Mutations in an antibody Fv modelled against a Dps family protein

The target was a DNA-binding ferritin-like protein (Dps family) from Actinoplanes xinjiangensis: MGIRDIIEGKKQWRAHVARVKALPPDYRIVYQEMQKYLFKVGPTDLYDGRLLTGIVDFFEEGAAAGKNVLELIGSDVASFCDGLIKDSPTHRL

The starting binder was an antibody Fv: VH: QVQLKESGPGLVAPSQSLSITCTVSGFSLTRYGVHWVRQPPGKGLEWLGVIKATGRTYYNSALMSRVSISKDNSKSQVFLKMKSLQTDDTAMYYCARSDLIPGILTIAIQYWGQGTSVTVSS VL: QAVVTQESALTTSPGETVTLTCRSSTGAGATRGRVNWVQEKPDHLFTGLIGGTSNRFPGVPARFSGSLIGDKAALTITGAQTEDEAIYFCALHIFSSTVFGGGTKLTVL

In silico complex, binder last:
Amino acid sequence: MGIRDIIEGKKQWRAHVARVKALPPDYRIVYQEMQKYLFKVGPTDLYDGRLLTGIVDFFEEGAAAGKNVLELIGSDVASFCDGLIKDSPTHRL
Amino acid sequence: QVQLKESGPGLVAPSQSLSITCTVSGFSLTRYGVHWVRQPPGKGLEWLGVIKATGRTYYNSALMSRVSISKDNSKSQVFLKMKSLQTDDTAMYYCARSDLIPGILTIAIQYWGQGTSVTVSS
Amino acid sequence: QAVVTQESALTTSPGETVTLTCRSSTGAGATRGRVNWVQEKPDHLFTGLIGGTSNRFPGVPARFSGSLIGDKAALTITGAQTEDEAIYFCALHIFSSTVFGGGTKLTVL
């Protein structure tokens, strides 16, 4: 792993954090709860970022479509996240 | 009424570039993304990429060096540009609307344009 | 990258039940909730039938249903009609990418 790879990983994470901060407040709060839950119970490869980035993509689209975040995911954040974990195509250890 | 309509050049010479316009009506490009898909004669579908409502783009990794998608929200137009065409790029080219599926982290494609034929021939 | 496999052709008769399948090379988890069934009728007429593996779009006839069978997604036509003769593609939406299967040509005799 080279210095360029370390810098690129930090750059990608900072960009991800900026995207989250730009979400409408209701979406941002729910995202933060989902991230907390997923880090606690999610797959060990969560850090490759595809699931977290996918959630932000989906939230950005939902907000653009004028949807309330609860319209999009329902009122039970943990149940929604459990579904995401089951459906993840990421490799498991 | 959701409608998408592709308009392209028909015939393109090898090594040249392709530009196709998708004009949409019945929905706003600020609310829905649009996919580009092609179908070579007698073959299946190949996804080229998507432009999201936000303007973010994602491409088929096999083609991403040659494919560019953009849009003009105020004109209700989505643009496909593709460079360095060869004869195996001959296909029907389609645009299609991207719909969110509530309760699931995914999208679906329901509404398609009629397609436009592109032949790459010397 | 993911490879999506479908039967190349199936034949059925009016009134029969037929099931088309869609398998992802990335495993059973990839077909849960991510499969979209699309119909191609003659003259390049495409329309979506089902999204999210099992959610039928408004206006799609009730004889079309989507499900999981083992490690595959399935499109079942219960009581096939002659107008169901078409090519059926499954699309797999993983994150912001899409992969199409090779398509199944359904003949209704």
């Amino acid at each position: 792993m080279g210095i360029r790879d370390i810098i690129e990983g930090k750059k990608q994470w900072r960009a991800h954090v900026a995207r989250v901060k730009a979400l409408p407040p209701d979406y941002r709060i729910v995202y933060q709860e989902m991230q907390k839950y997923l880090f606690k119970v999610g797959p060990t490869d969560l850090y490759d970022g595809r699931l977290l980035t996918g959630i932000v993509d989906f939230f950005e689209e939902g907000a653009a479509a004028g949807k309330n975040v609860l319209e999009l995911i329902g009122s039970d954040v943990a149940s929604f996240c459990d579904g995401l974990i089951k459906d993840s195509p990421t490799h498991r250890l | 009424q959701v409608q998408l309509k592709e308009s392209g050049p028909g015939l393109v010479a090898p090594s040249q570039s392709l530009s196709i316009t998708c004009t949409v009506s019945g929905f706003s490009l600020t609310r829905y993304g649009v996919h580009w898909v092609r179908q070579p004669p007698g073959k299946g579908l190949e996804w080229l990429g998507v432009i999201k409502a936000t303007g973010r783009t994602y491409y088929n990794s096999a083609l991403m060096s040659r494919v560019s998608i953009s849009k003009d929200n105020s004109k209700s137009q989505v643009f496909l540009k593709m460079k360095s065409l060869q004869t195996d790029d001959t296909a029907m080219y389609y645009c299609a609307r991207s719909d969110l599926i509530p309760g699931i982290l995914t999208i679906a494609i329901q509404y398609w344009g009629q397609g436009t034929s592109v032949t790459v021939s010397s | 990258q993911a490879v999506v496999t479908q039967e190349s052709a199936l034949t059925t008769s009016p009134g029969e039940t037929v099931t088309l399948t869609c398998r992802s090379s990335t495993g059973a988890g990839a077909t849960r909730g991510r499969v979209n069934w699309v119909q191609e009728k003659p003259d390049h007429l495409f329309t979506g039938l089902i999204g999210g593996t099992s959610n039928r779009f408004p206006g799609v006839p009730a004889r079309f249903s989507g499900s999981l069978i083992g490690d595959k997604a399935a499109l079942t036509i219960t009581g096939a009609q002659t107008e169901d003769e078409a090519i059926y593609f499954c699309a797999l939406h993983i994150f912001s990418s899409t992969v199409f299967g090779g398509g199944t040509k359904l003949t209704v005799l």

Nothing here was measured experimentally; both the structures and the binding effects are computational predictions. Numbering is sequential along each chain. Binder residues carry the label VH or VL, and unlabelled residues belong to the target.

The site was largely helical, with a hydrophobic patch beside acidic side chains. In CDR-H3, VH Leu100 and VH Leu105 lay against Phe58, and VH Gly103 made a main-chain hydrogen bond with Leu72. CDR-H2 faced Asp57, Glu60 and Glu61, CDR-L1 reached Asp87 in a target loop, and VL Phe95 of CDR-L3 rested on Arg50, Leu51 and Pro89.

Step 1 introduced VH p.Thr30Val, VH p.Arg56Gln and VH p.Leu105His into the starting design, and predicted affinity decreased sharply. VH Thr30 had only grazed Ala64, but VH Arg56 had formed a salt bridge with Glu60, and VH Leu105 had covered Gly54, Ile55, Phe58 and Leu84. A polar histidine plausibly suited that patch poorly, though the variant could not be placed reliably.

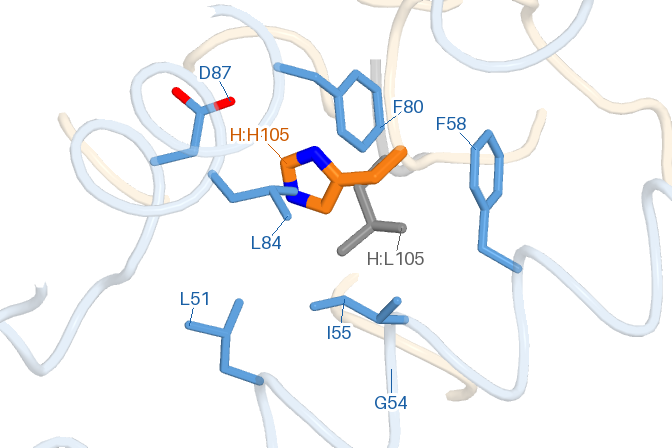
VH p.Leu105His near Ile55, Phe58 and Leu84, with the old side chain gray, the new one orange and target residues blue. These views use one predicted model apiece and draw its polar contacts as dashes; a bond that most other predictions lack is treated as absent in the text.

Step 2, VH p.Leu100Asn with VH p.Pro102Leu and VH p.Ile104Pro, was strongly disfavored by the calculation. VH Leu100 had contacted Phe58 and Glu61, while the other two residues only skimmed the target. No dependable binding geometry emerged. Losing a hydrophobic side chain and moving a proline within CDR-H3 could both have contributed.

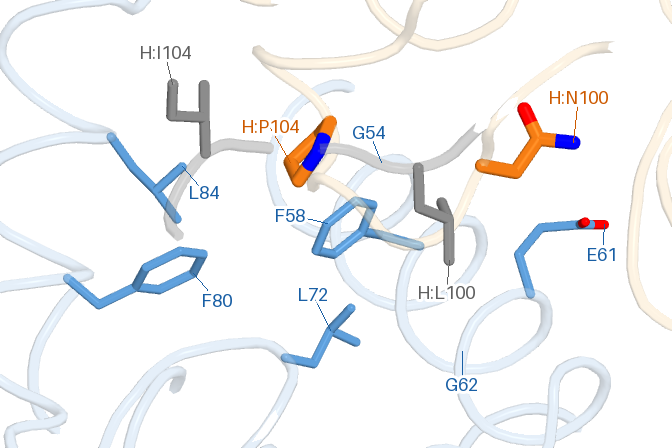
VH p.Leu100Asn and VH p.Ile104Pro, overlaid on the earlier design's pose, near Phe58, Glu61 and Phe80.

In step 3, VH p.Arg31Trp, VH p.Tyr58Phe and VL p.Ser96Asn gave a large predicted loss. VH Arg31, in CDR-H1, had hydrogen-bonded to the Ala65 backbone, and VH Tyr58 and VL Ser96 to Asp57. Phenylalanine has no hydroxyl to offer that acid, a possible cost, but the model was too uncertain to show new contacts.

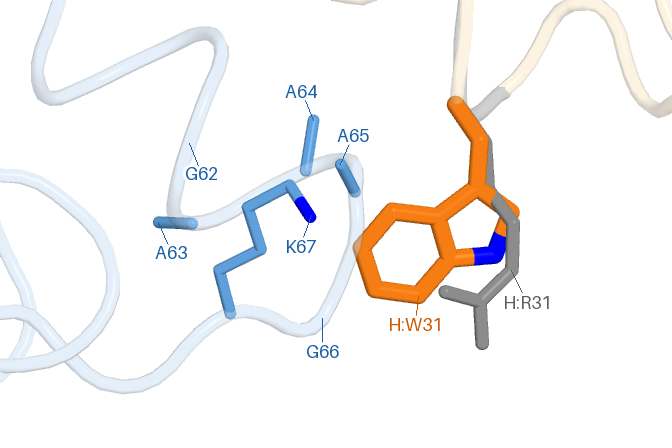
VH p.Arg31Trp, superimposed on the earlier design's pose, near Ala64, Ala65 and Gly66.

Step 4 combined VH p.Arg31Trp, VH p.Leu100Asp and VL p.Arg32Lys and was predicted to weaken binding greatly. There was again no trustworthy placement. Lysine retained the charge that VL Arg32 had used to pair with Asp87, so a likelier problem was the aspartate, which would have put a negative charge beside Phe58 and Glu61.

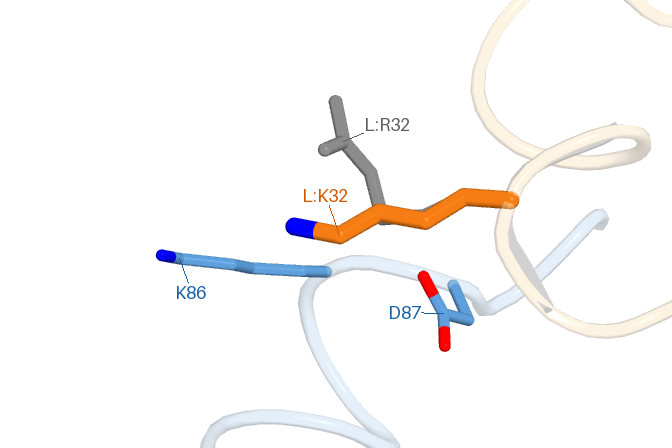
VL p.Arg32Lys, laid onto the earlier design's pose, beside Lys86 and Asp87.

With VH p.Gly103Pro, VL p.Phe95Gln and VL p.Ser96Asn in step 5, predicted affinity fell steeply. VH Pro103, which has no amide hydrogen, touched Ile73 but lacked the main-chain bond to Leu72. VL Gln95 gave up Leu51 and Pro89 and scarcely reached Arg50. VL Asn96 kept the bond to Asp57, making the other two mutations the stronger suspects.

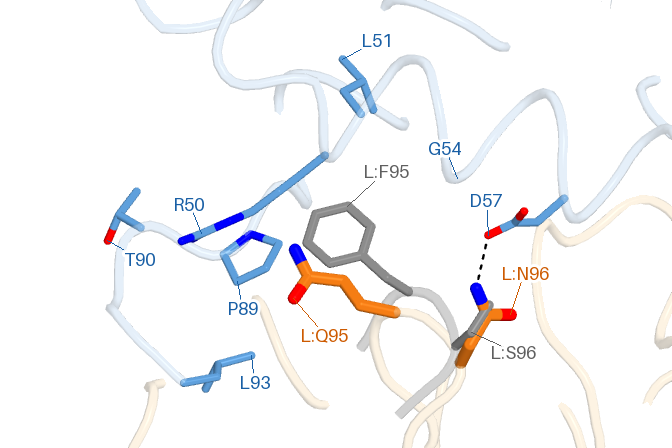
VL p.Phe95Gln and VL p.Ser96Asn with Arg50, Leu51, Asp57 and Pro89.

Step 6 tried VH p.Ala53Arg, VH p.Gly103Ile and VL p.Phe95Asp, for a large predicted loss. The first two added bulk where the binder's backbone had bonded to Glu61 and Leu72, and the third exchanged a packed ring for a carboxylate. Without a reliable model of the complex, the cause stayed open.

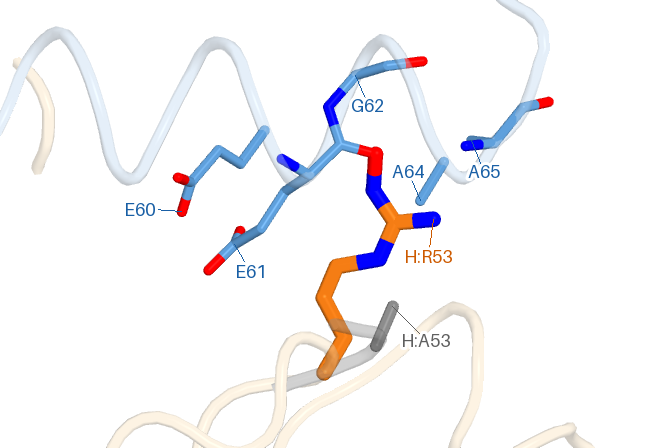
VH p.Ala53Arg near Glu60, Glu61 and Ala64.

Step 7 brought VH p.Lys52Tyr, VH p.Ile107Phe and VL p.Arg32Ser, and predicted affinity increased. VH Lys52 had lain against Glu61, whereas the tyrosine spanned Asp57 as well. VH Ile107 had made no consistent contact, but the phenylalanine reached Phe58 and Glu61. Nearby, the VH Thr54 backbone gained a bond to Glu61, and VH Arg56 a salt bridge with Asp57. VL Ser32 still touched Asp87 without the salt bridge, and VL Arg34 let go of that residue. Broader aromatic packing along the helix may have outweighed those losses, although no mutation was tested alone. This design became the current lead.

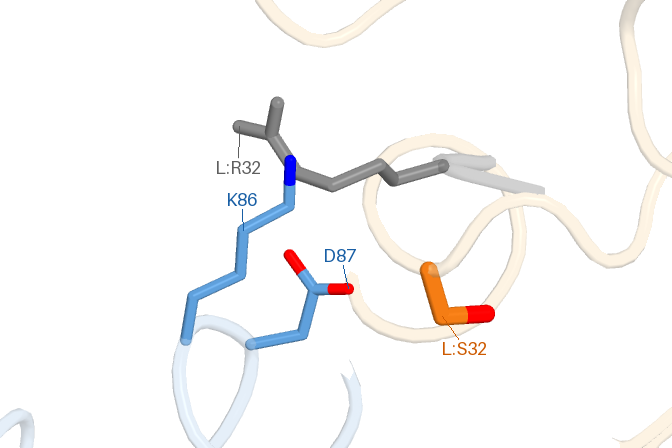
VL p.Arg32Ser beside Lys86 and Asp87.

Step 8 added VH p.Arg31Lys, VH p.Ile109Met and VL p.Ala30Ile and was predicted to strengthen binding. VH Lys31 rested on Ala64 in place of the arginine's bond to Ala65, and VH position 109 remained without a stable contact. The backbones of VL Ile30 and VL Gly29 now hydrogen-bonded to Asp87, and VH Leu100 picked up Leu72. Since the new CDR-L1 bonds came from the main chain, a better-seated loop was one plausible explanation. All three mutations were carried into the current lead.

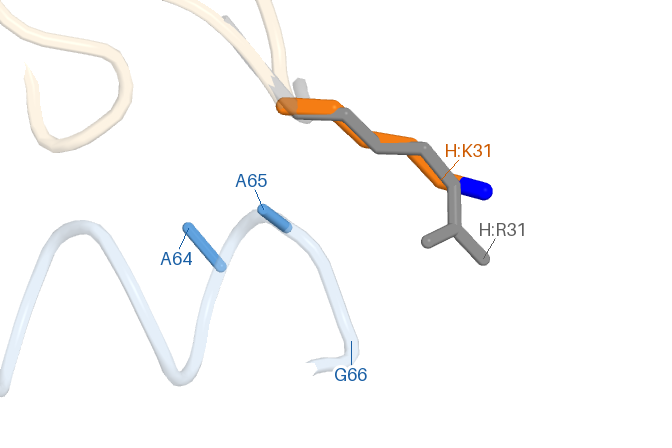
VH p.Arg31Lys near Ala64, Ala65 and Gly66.

In step 9, VH p.Ile104Thr, VL p.Thr31Lys and VL p.Ser97Ile left predicted affinity about the same. VH position 104 stayed marginal near Phe80, VL Lys31 preserved the backbone bond to Asp87, and VL position 97 still had no steady partner. These side chains apparently mattered little, and the current lead was kept.

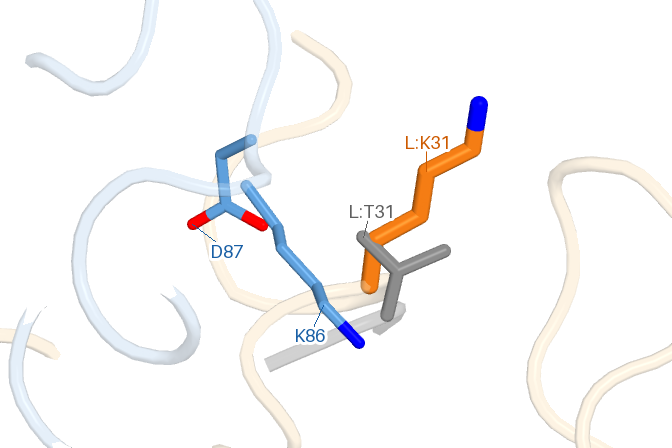
VL p.Thr31Lys next to Lys86 and Asp87.

Step 10, VH p.Tyr58Gln with VH p.Leu105Ile and VL p.Phe95Leu, was heavily disfavored by the calculation. VH Gln58 kept the hydrogen bond to Asp57 but not the ring's packing against it. VH Ile105 held Phe58 while trading Ile55 for Leu84, and VL Leu95 touched Leu51 as well as Arg50. With so much contact retained, side-chain shape may have mattered more than general chemical type.

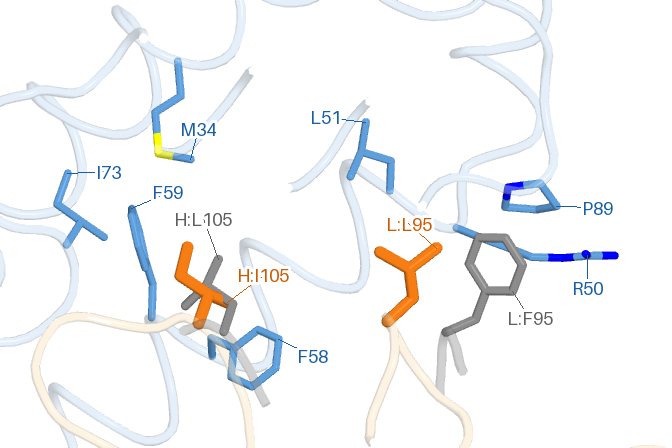
VH p.Leu105Ile and VL p.Phe95Leu with Arg50, Leu51 and Phe58.

Step 11 made VH p.Tyr52Ile, VH p.Leu100Ile and VL p.Phe95Ser, and a large predicted loss followed. VH Ile52 still met Asp57 and Glu61, and VL Ser95 still met Arg50. VH Ile100 kept Phe58 but exchanged Leu72 for Glu61 and Lys67, while VH Thr54 lost its backbone bond to Glu61. The smaller replacements for the rings probably covered their partners less fully.

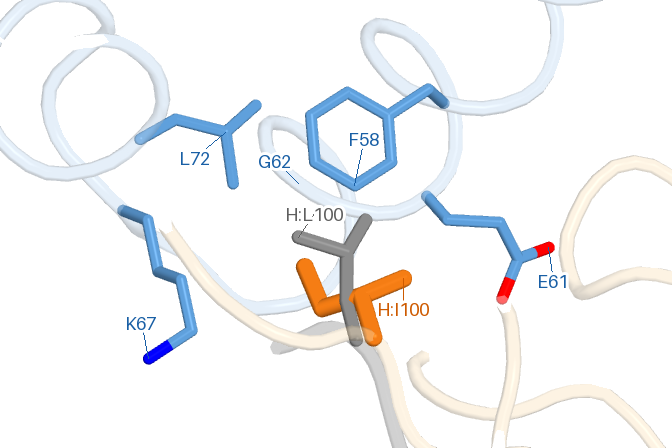
VH p.Leu100Ile among Phe58, Glu61, Lys67 and Leu72.

For VH p.Thr106Trp, VL p.Thr31Arg and VL p.Arg34Met in step 12, the calculation showed no real preference. The tryptophan reached Gly54, where threonine had only brushed Phe58, and VL Arg31 added Lys86 to its backbone bond with Asp87. VL Met34 lacked the arginine's hydrogen bond to the Leu84 backbone. Gains and losses may have cancelled, and the current lead stood.

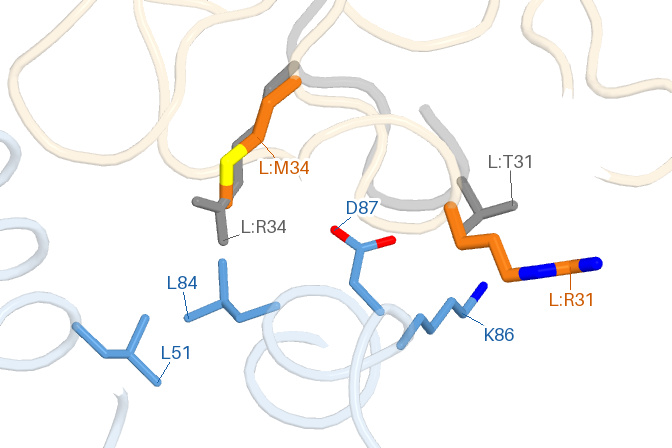
VL p.Thr31Arg and VL p.Arg34Met near Leu84, Lys86 and Asp87.

Step 13 applied VH p.Thr54Val, VH p.Arg56Leu and VH p.Phe107Ser and was predicted to weaken binding. VH Val54 kept the threonine's contacts with Glu60 and Glu61. VH Leu56 lay on Asp57 and removed a positive charge from beside Arg19, but any relief was insufficient. VH Ser107 no longer held Phe58 or Glu61, VH Tyr52 lost Asp57, and VH Leu105 lost Ile55, suggesting looser packing along the helix.

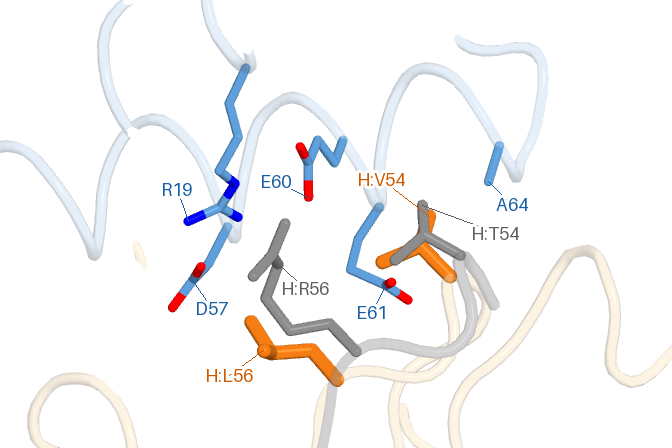
VH p.Thr54Val and VH p.Arg56Leu with Arg19, Asp57, Glu60 and Glu61.

After VH p.Leu100Met, VH p.Phe107Asn and VL p.Thr31Gln in step 14, predicted affinity was essentially unchanged. VH Asn107 also lost Phe58 and Glu61, and VH Tyr52 again lost Asp57. However, VH Met100 kept Phe58 and Leu72 while extending to Glu61, Gly62 and Lys67, and VL Gln31 added Lys86. The long, flexible methionine may have compensated for the missing ring. These mutations were not carried forward.

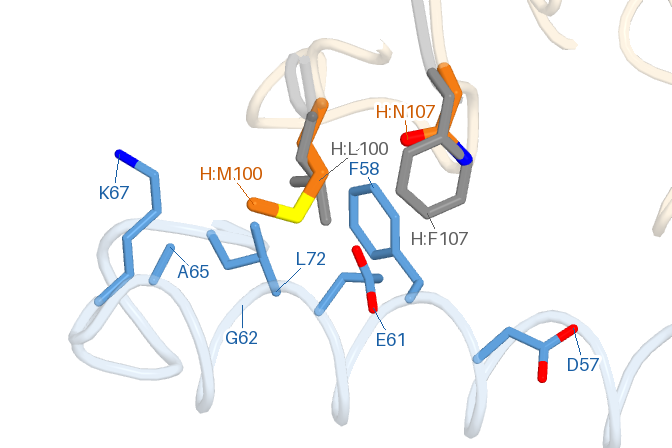
VH p.Leu100Met and VH p.Phe107Asn around Phe58, Glu61, Lys67 and Leu72.

Step 15 tested VH p.Gly103Ile, VH p.Phe107His and VL p.Thr31Asp, and predicted affinity decreased greatly. VH Ile103 retained the main-chain bond to Leu72 and touched Ile73, though a branched residue might have strained the loop. VH His107 kept Glu61 but lost Phe58. VL Asp31 lost the backbone bond to Asp87, perhaps through repulsion between the carboxylates.

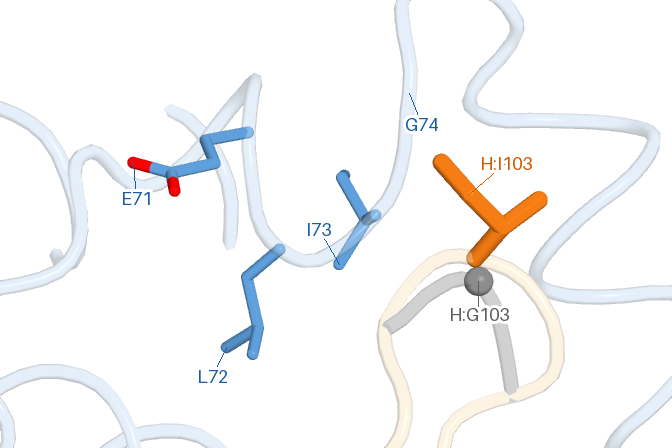
VH p.Gly103Ile alongside Glu71, Leu72 and Ile73.

In step 16, VH p.Tyr52Ile, VL p.Thr31Asn and VL p.Phe95Met were strongly disfavored by the calculation. Each position kept its partners, and VL Asn31 even added Lys86, so the contacts explained little. As in step 11, both rings were gone and VH Thr54 lost its bond to Glu61, hinting that the tyrosine helped to position CDR-H2.

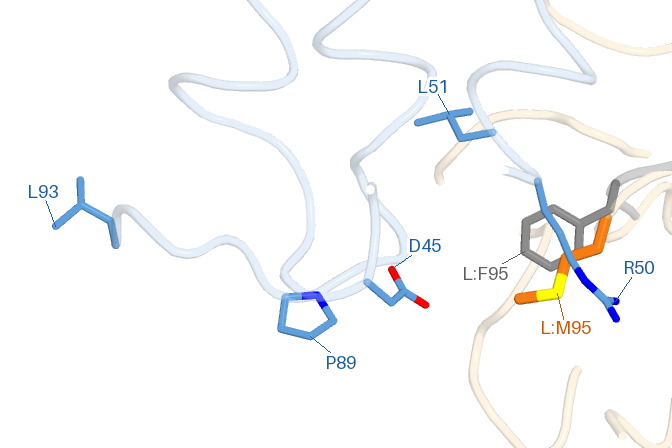
VL p.Phe95Met near Arg50, Leu51 and Pro89.

The best design overall came from step 8. It carried VH p.Arg31Lys, VH p.Lys52Tyr, VH p.Ile107Phe, VH p.Ile109Met, VL p.Ala30Ile and VL p.Arg32Ser, had a confidently modelled interface, and showed a predicted gain over the start.

Its sequence was: VH: QVQLKESGPGLVAPSQSLSITCTVSGFSLTKYGVHWVRQPPGKGLEWLGVIYATGRTYYNSALMSRVSISKDNSKSQVFLKMKSLQTDDTAMYYCARSDLIPGILTFAMQYWGQGTSVTVSS VL: QAVVTQESALTTSPGETVTLTCRSSTGAGITSGRVNWVQEKPDHLFTGLIGGTSNRFPGVPARFSGSLIGDKAALTITGAQTEDEAIYFCALHIFSSTVFGGGTKLTVL

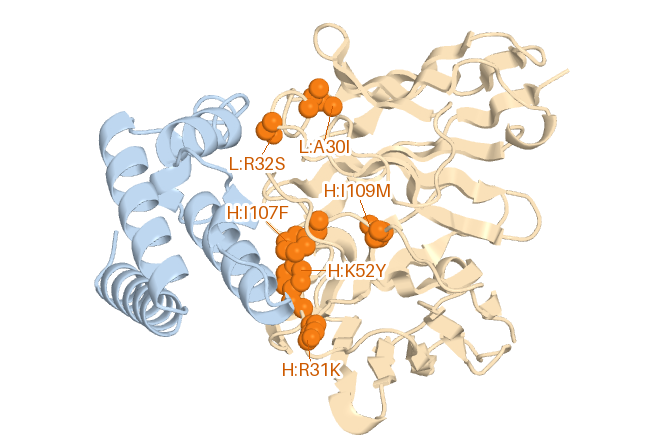
The final complex, with the target pale blue, the binder pale orange and the side chains that differ from the start as orange spheres.

For this target, the predictions favored hydrophobic CDR-H3 side chains over Ile55, Phe58 and Leu72: leucine at VH 105, leucine or methionine at VH 100, and phenylalanine at VH 107, although that ring was dispensable in the variant with VH Met100. They also favored glycine at VH 103, tyrosines at VH 52 and VH 58 along the acidic helix, phenylalanine at VL 95 against Arg50, and a CDR-L1 backbone able to hydrogen-bond to Asp87. VL 31 accepted lysine, arginine or glutamine.

Because mutations always came in groups, these assignments remain inferences. On that basis, the predictions argued against short polar or acidic residues at VH 100, histidine or isoleucine at VH 105, proline or bulk at VH 103, an acid facing Asp87, and loss of the ring at VL 95, whose every replacement accompanied a large predicted loss.